# Designing a minibinder against a Maricaulis DUF3291 protein

The site on this DUF3291 domain-containing protein from Maricaulis poses a mixed chemical problem. Methionines, leucines and aromatic rings form a broad nonpolar surface, but arginines, lysines and asparagines lie among and around them. A binder has to cover the nonpolar parts while giving the polar groups partners or access to water.

Target sequence: MNAAAHHLAQINVAYARYDIEDPRFQPFVDLLDPVNAMAERMPGFIWRNAEPEPPGTLEAAGLGDPRLLVNMSVWMDIDSLAMFVFKTAHLKVMNRRAEWFRSVDAPTMALWWVKAGHVPTPQEAADKLDALARTGATPEAFTFHSLFLPDGSDFELDRSRFTLA

Starting minibinder, 76 residues on three helices: GKKMTKEEKKEFLKKLYEDMAKFYDQFSGLPPEQRRSILEALEEFYQAMKKIVFENDDLDEDDIEDIWYLAFYLFI

In silico complex, binder last:
Amino acid sequence: MNAAAHHLAQINVAYARYDIEDPRFQPFVDLLDPVNAMAERMPGFIWRNAEPEPPGTLEAAGLGDPRLLVNMSVWMDIDSLAMFVFKTAHLKVMNRRAEWFRSVDAPTMALWWVKAGHVPTPQEAADKLDALARTGATPEAFTFHSLFLPDGSDFELDRSRFTLA
Amino acid sequence: GKKMTKEEKKEFLKKLYEDMAKFYDQFSGLPPEQRRSILEALEEFYQAMKKIVFENDDLDEDDIEDIWYLAFYLFI
Repeated sequence: MNAAAHHLAQINVAYARYDIEDPRFQPFVDLLDPVNAMAERMPGFIWRNAEPEPPGTLEAAGLGDPRLLVNMSVWMDIDSLAMFVFKTAHLKVMNRRAEWFRSVDAPTMALWWVKAGHVPTPQEAADKLDALARTGATPEAFTFHSLFLPDGSDFELDRSRFTLA
Repeated sequence: GKKMTKEEKKEFLKKLYEDMAKFYDQFSGLPPEQRRSILEALEEFYQAMKKIVFENDDLDEDDIEDIWYLAFYLFI
């Protein structure tokens, strides 16, 4: 095994229109634990931000707005994350996201490679969102629209492997 | 939005269960304990969705599907 093996890190952010404790948000909040539990059992899952960050950490990274939902995780490879995401979530085009979340004119998710064993920080992840906003998708920071391997070469996802036939 | 009838709620959950069963079949090559752990998580998700569908009469099918999609989207 190459000691410099890499794992895939991800961040996703969403700016809620309501306080998380608002009853209008309760159906969404009720699904978070079941979804996270499912992810944690998937092949290739490594880590997620299950524990609160130390006080001030999110704020220092620019991610401290109490209405900003921040999710981070690490997966062994692109296929592992894609298995979870595309097999569970892509059955319908989302038409009404704006009723729950603000639209923002900036990237809300990013993917990047980390060395195996590395746990990404909020600042590292915020820097990846900024890089994506500045340059678009590159091997430094990318999305499912334009994927890269750790050596920087293009990766093409075979979506037929992940459909619910 | 248009409220779901009791029959539409049952049909939505039937389709959800069928989709989850197809998803579960993708793990047939994994060790039994890992498959069982995945099945447990899928059952937990299904019960949460069932509760949402039957306890929120003011949500239409699009609302429920958006909530479902957002929960997975925000994880990733």

Every structure and outcome below comes from computation, and none has been measured. Each mutant is built on the best design so far, called the reference, and compared with it.

## 1. Alanine 71 to serine

Changing binder alanine 71 to serine lowers predicted affinity, and the starting design remains the reference. In helix 3, both side chains lie against target Leu31, so a hydroxyl probably ends up on a nonpolar surface without a partner. Binder Leu74 gains a backbone hydrogen bond to target Asn12, but contacts with target Pro34 and Trp100 are lost.

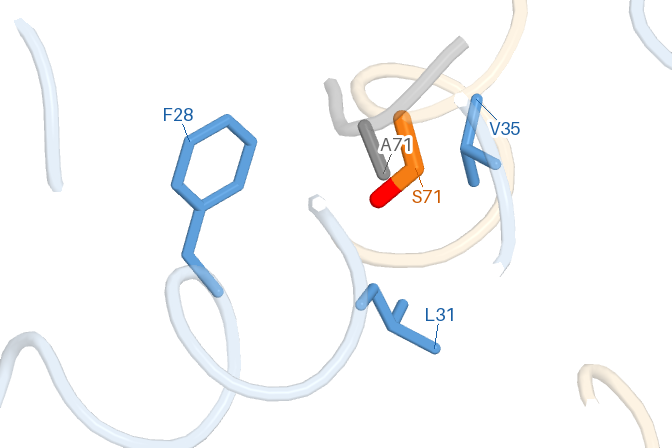
Binder alanine 71 to serine beside target Phe28, Leu31 and Val35, with the old side chain gray, the new one orange and target residues blue. Here and below, any dashes link polar atoms that lie close in one sampled model; some don't hold up in repeat predictions, and the text doesn't count them.

## 2. Alanine 48 to glutamine and alanine 71 to lysine

With binder alanine 48 changed to glutamine and alanine 71 to lysine, the modelled interface deteriorates sharply. In the reference, these alanines face target Pro34 and Leu31 respectively, from helices 2 and 3. The mutant has no reliable placement on the target. Long polar side chains may not fit such close nonpolar contacts, though neither mutation can be singled out.

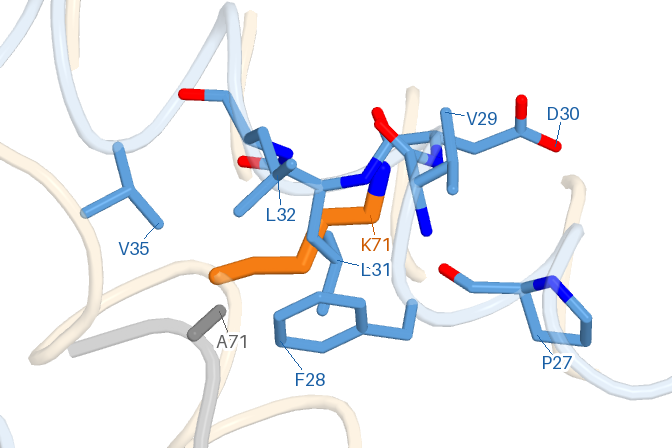
Binder alanine 71 to lysine, laid onto the reference pose near target Phe28, Leu31 and Val35.

## 3. Phenylalanine 27 to leucine and aspartate 60 to asparagine

Predicted affinity falls steeply when binder phenylalanine 27 becomes leucine and aspartate 60 becomes asparagine. The helix 1 ring covers target Met42, Pro43 and Met83, whereas leucine only grazes Met83. In the loop before helix 3, neutral asparagine gives up the salt bridge to target Arg96. Two binder contacts with target Thr88 also disappear. Either mutation could account for the fall.

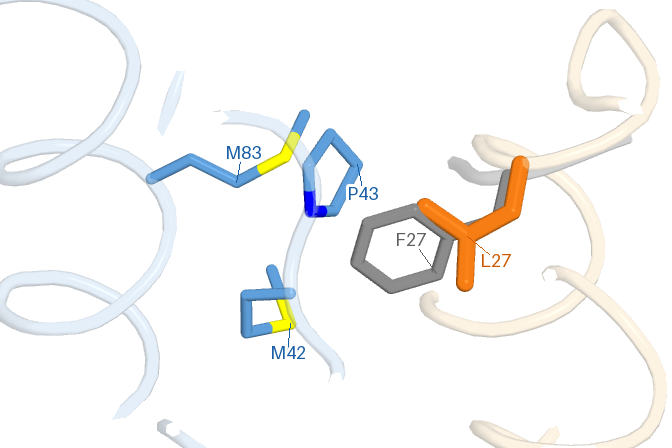
Binder phenylalanine 27 to leucine, with target Met42, Pro43 and Met83.

## 4. Tyrosine 73 to leucine

Mutating binder tyrosine 73 to leucine makes the modelled interface much worse. Tyr73, late in helix 3, hydrogen-bonds through its backbone to target Asn12, which Leu73 hardly reaches. Leucine has the same backbone groups, so the loss suggests a local shift, perhaps because a purely nonpolar side chain suits these polar surroundings poorly.

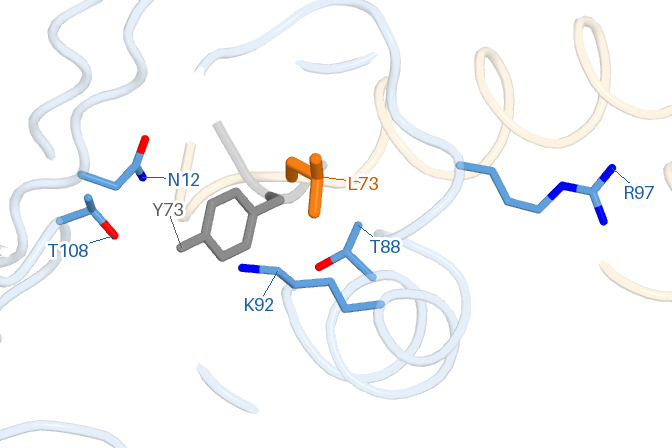
Binder tyrosine 73 to leucine, with target Asn12, Arg97 and Thr108.

## 5. Alanine 41 to lysine and leucine 70 to methionine

Binder alanine 41 to lysine, together with leucine 70 to methionine, brings a large fall in predicted affinity. No dependable pose emerges. Ala41 in helix 2 rests on target Met38 and Arg41, where lysine would add bulk and a like charge. Leu70 in helix 3 nestles among target Phe28, Met94, Arg97, Trp100 and Phe101, which flexible methionine may fill less well. Their contributions cannot be separated.

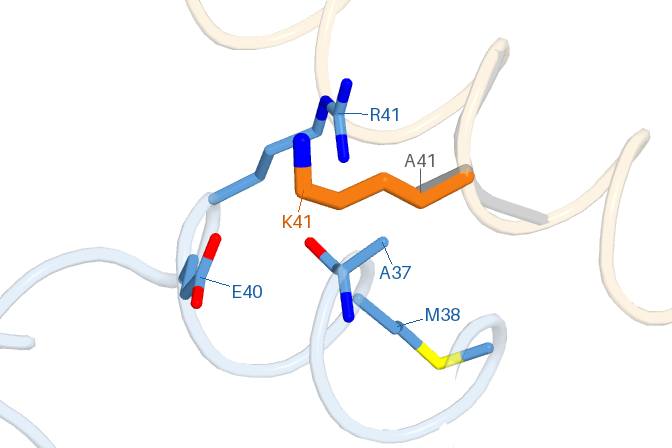
Binder alanine 41 to lysine, laid onto the reference pose beside target Met38 and Arg41.

## 6. Isoleucine 76 to alanine

Changing binder isoleucine 76 to alanine raises predicted affinity, and this mutant becomes the reference. The terminal isoleucine touches target Leu81, Phe84 and Val85, and alanine keeps only Val85 of these. Meanwhile, binder Leu74 gains a backbone hydrogen bond to target Gln10 and exchanges packing on target Ala14 and Phe101 for packing on Asn71. A smaller last residue may let the tail settle more comfortably against the target's strands.

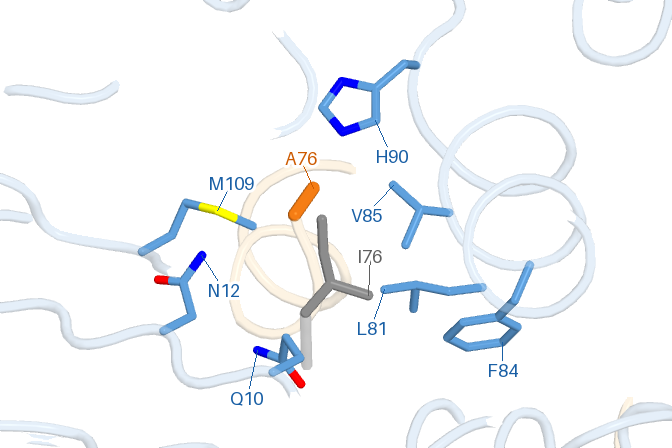
Binder isoleucine 76 to alanine, with target Gln10, Leu81, Phe84 and Val85.

## 7. Alanine 71 to serine

On the new reference, binder alanine 71 to serine makes the modelled interface deteriorate greatly. Both side chains contact target Leu31 and Val35, so the contacts alone do not explain the drop. Two losses on different backgrounds suggest a cost for burying a hydroxyl here.

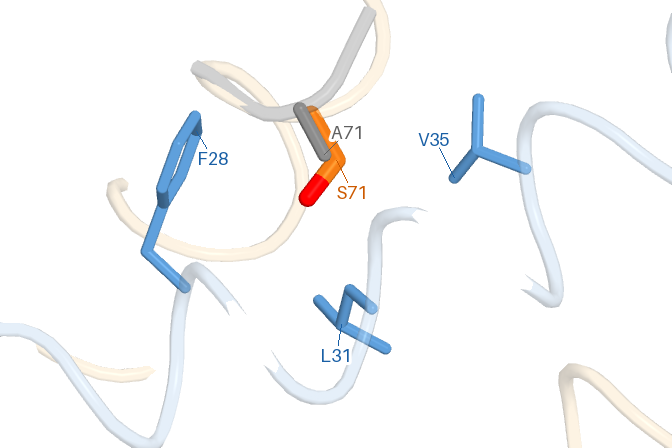
Binder alanine 71 to serine, with target Phe28, Leu31 and Val35.

## 8. Isoleucine 67 to glutamine

Predicted affinity drops a long way with binder isoleucine 67 changed to glutamine. This helix 3 isoleucine fits against target Pro27, Phe28, Leu31 and Trp100, while glutamine holds no lasting contact. The binder shifts, picking up contacts with target Lys92, Leu164 and Arg41 but losing the salt bridge from its Asp60 to target Arg96. Ile67 appears to be a hydrophobic anchor that an amide cannot replace.

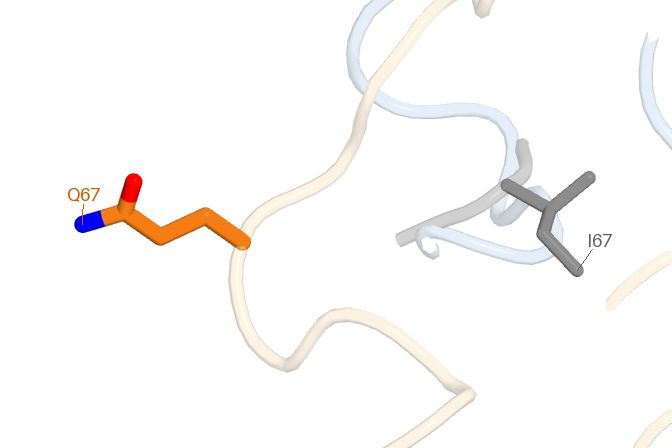
Binder isoleucine 67 to glutamine, with the reference binder laid onto the mutant's pose and no target residue near enough to draw.

## 9. Tryptophan 68 to asparagine

The modelled interface deteriorates when binder tryptophan 68 becomes asparagine. The helix 3 tryptophan only brushes target Leu31 and Thr88. Asparagine hydrogen-bonds to the backbone of target Leu91, and binder Asp62 gains a salt bridge to target Arg96. These gains leave the result unexplained, although the large ring may support the binder's own fold.

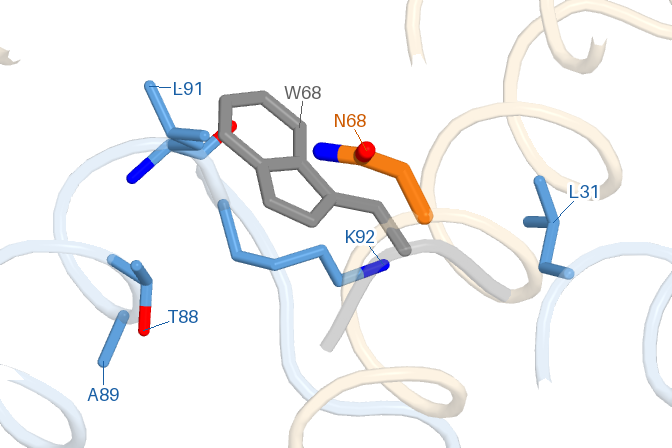
Binder tryptophan 68 to asparagine, with target Leu31, Thr88 and Leu91.

## 10. Leucine 30 to tyrosine

Binder leucine 30 to tyrosine leaves predicted affinity essentially unchanged, and the reference stays. From the loop after helix 1, either side chain rests on target Pro43, which suggests room for different shapes. Elsewhere, binder Asp66 gains contact with target Asn95, while binder Tyr73 stops packing on target Arg97.

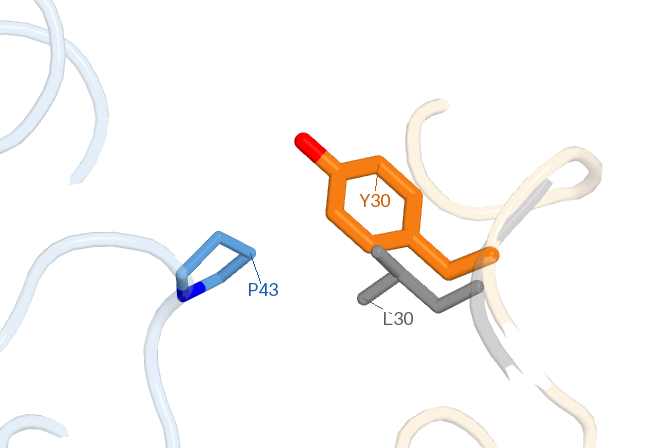
Binder leucine 30 to tyrosine, with target Pro43.

## 11. Phenylalanine 27 to methionine

Changing binder phenylalanine 27 to methionine sends predicted affinity far down. The ring lies on target Met42 and Pro43 in this reference, whereas methionine turns to Met83. Binder Ile38 also loses target Met42, and binder Leu70 loses target Trp100. New contacts with target Leu164, Arg41 and Asp30 evidently do not compensate. On this background, the ring may help seat the surrounding residues.

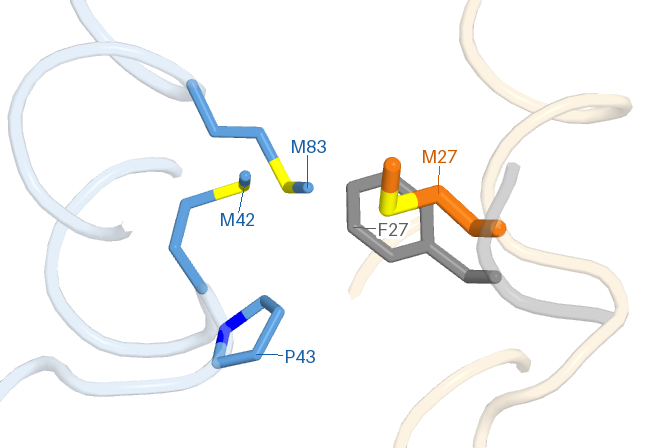
Binder phenylalanine 27 to methionine, with target Met42, Pro43 and Met83.

## 12. Alanine 41 to proline and isoleucine 67 to arginine

The modelled interface deteriorates severely with binder alanine 41 changed to proline and isoleucine 67 to arginine. The mutant cannot be positioned with confidence. Proline could distort helix 2 where alanine meets target Met38, and arginine brings charge to the nonpolar patch around target Phe28 and Trp100. Either could be responsible.

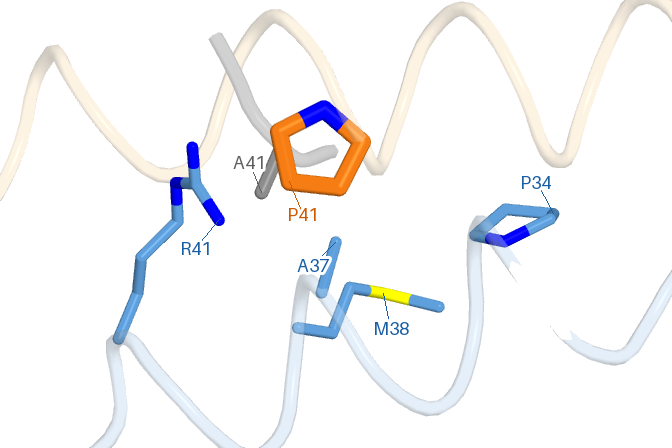
Binder alanine 41 to proline, laid onto the reference pose near target Pro34, Met38 and Arg41.

## 13. Tyrosine 73 to glutamate

With binder tyrosine 73 changed to glutamate, the modelled interface improves, making this the new reference. Tyrosine packs against target Asn12, Met94 and Arg97 and hydrogen-bonds to Arg97 and Thr108. Glutamate keeps the backbone bond to Asn12 and forms a salt bridge with Arg97, while binder Phe23 gains target Leu164. Taken with the leucine mutant, this suggests that a polar partner for Arg97 matters more than nonpolar bulk.

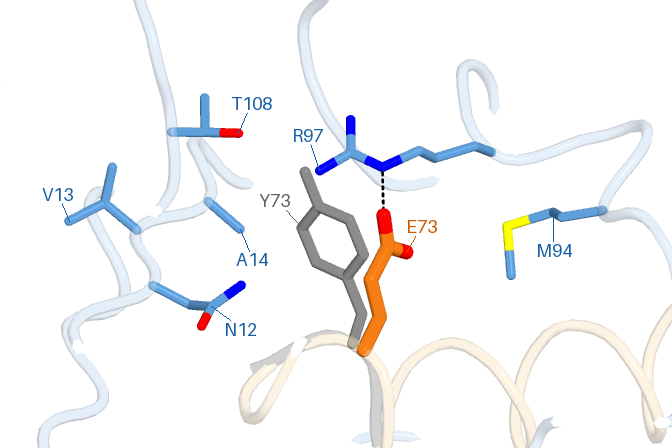
Binder tyrosine 73 to glutamate, with target Asn12, Met94, Arg97 and Thr108.

## 14. Leucine 59 to tyrosine and alanine 76 to glutamine

Binder leucine 59 to tyrosine, paired with alanine 76 to glutamine, lowers predicted affinity greatly. Loop position 59 keeps its contact with target Pro27. Ala76 has a backbone hydrogen bond to target Asn12 and packs on Val85, but glutamine only skims them. Binder Ile67 also loses target Phe28, and binder Asp66 approaches the like charge of target Glu99. Crowding at the tail is plausible, but the tyrosine may contribute too.

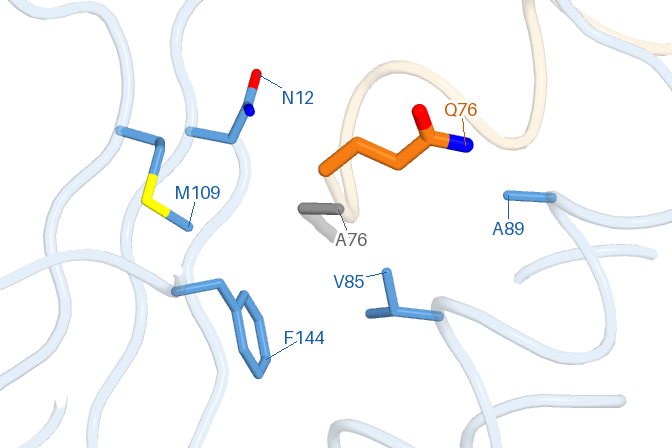
Binder alanine 76 to glutamine, with target Asn12, Val85, Ala89 and Met109.

## 15. Lysine 22 to glutamate and tyrosine 69 to tryptophan

Predicted affinity falls when binder lysine 22 becomes glutamate and tyrosine 69 becomes tryptophan. Neither residue at position 22, in helix 1, makes a persistent target contact. In helix 3, tryptophan keeps tyrosine's contacts with target Ala89 and Met94 and adds Lys92, while binder Phe23 loses target Leu164. The contacts do not settle whether the charge reversal or the larger ring is at fault.

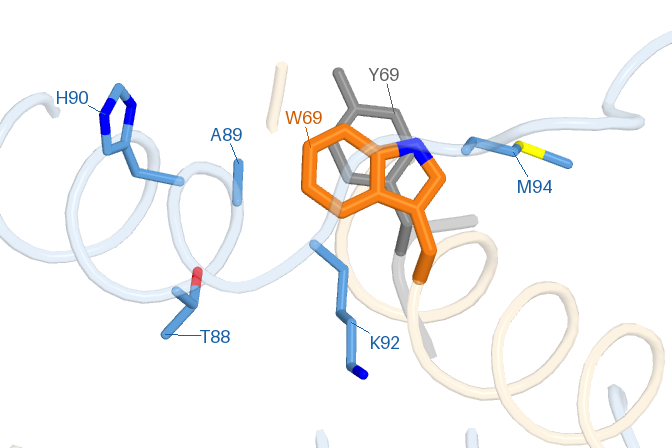
Binder tyrosine 69 to tryptophan, with target Ala89, Lys92 and Met94.

## 16. Phenylalanine 27 to glutamine and phenylalanine 45 to valine

Changing binder phenylalanine 27 to glutamine and phenylalanine 45 to valine raises predicted affinity, and both mutations are kept. Gln27 leaves target Met42, Pro43 and Met83 and just reaches Arg161. In helix 2, Val45 retains target Pro34 and Val35 but releases Leu31 and Met38.

Helix 1 appears to repack. Binder Tyr24 now meets target Met38, and binder Phe23 trades target Met42 and Thr88 for Met83 and Phe162. Removing two rings may make room for these other aromatics. Neither mutation can take the credit alone, but Phe27 is evidently dispensable in this combination.

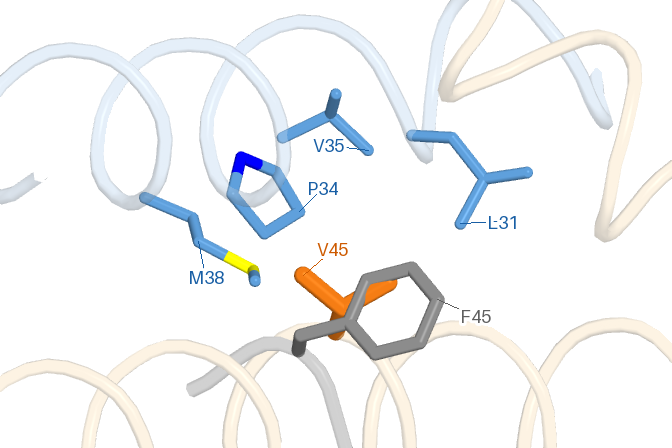
Binder phenylalanine 45 to valine, with target Leu31, Pro34, Val35 and Met38.

## The best design

The overall best carries isoleucine 76 to alanine, tyrosine 73 to glutamate, phenylalanine 27 to glutamine and phenylalanine 45 to valine. Its interface is modelled with confidence, and its predicted affinity is far above that of the start.

Final sequence: GKKMTKEEKKEFLKKLYEDMAKFYDQQSGLPPEQRRSILEALEEVYQAMKKIVFENDDLDEDDIEDIWYLAFELFA

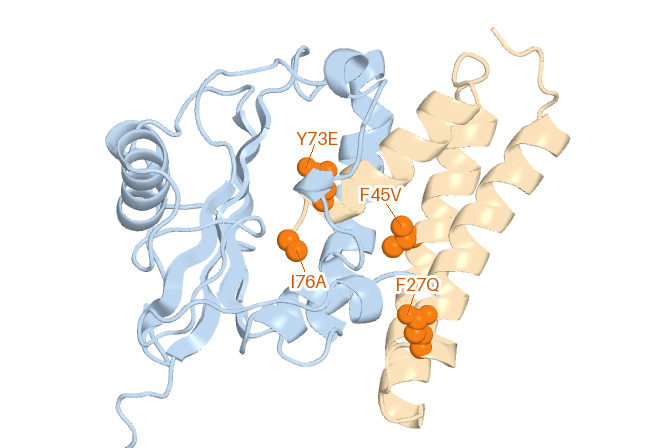
The final complex, with the target pale blue, the binder pale orange and side chains that differ from the start as orange spheres.

## What this target wants

The predictions favor a hydrophobic core on binder helix 3, with Ile67 and Leu70 against target Phe28 and Trp100, and a small nonpolar Ala71 against target Leu31. Binder Phe72 and Phe75 extend this surface over target Val35, though neither is tested by mutation.

Around the core, the favored design meets the target's arginines with acids: binder Glu73 pairs with Arg97, Asp60, Asp62 and Asp63 with Arg96, and Glu40 with Arg41. Only Glu73 is supported by a single mutation. The predictions also favor alanine over isoleucine at binder position 76, and aromatic cover for target Met42 and Met83, supplied by Phe27 or, after repacking, by Tyr24 and Phe23. Binder position 30 accepts leucine or tyrosine.

The predictions argue against polar side chains at binder positions 67 and 71, leucine at 73, asparagine at 68, and methionine alone in place of Phe27. Lysine or proline at 41 and glutamine at 48 or 76 are suspect, but appear only in double mutants. Extra bulk or an added contact is no guarantee of higher predicted affinity, and every retained mutation makes its side chain smaller.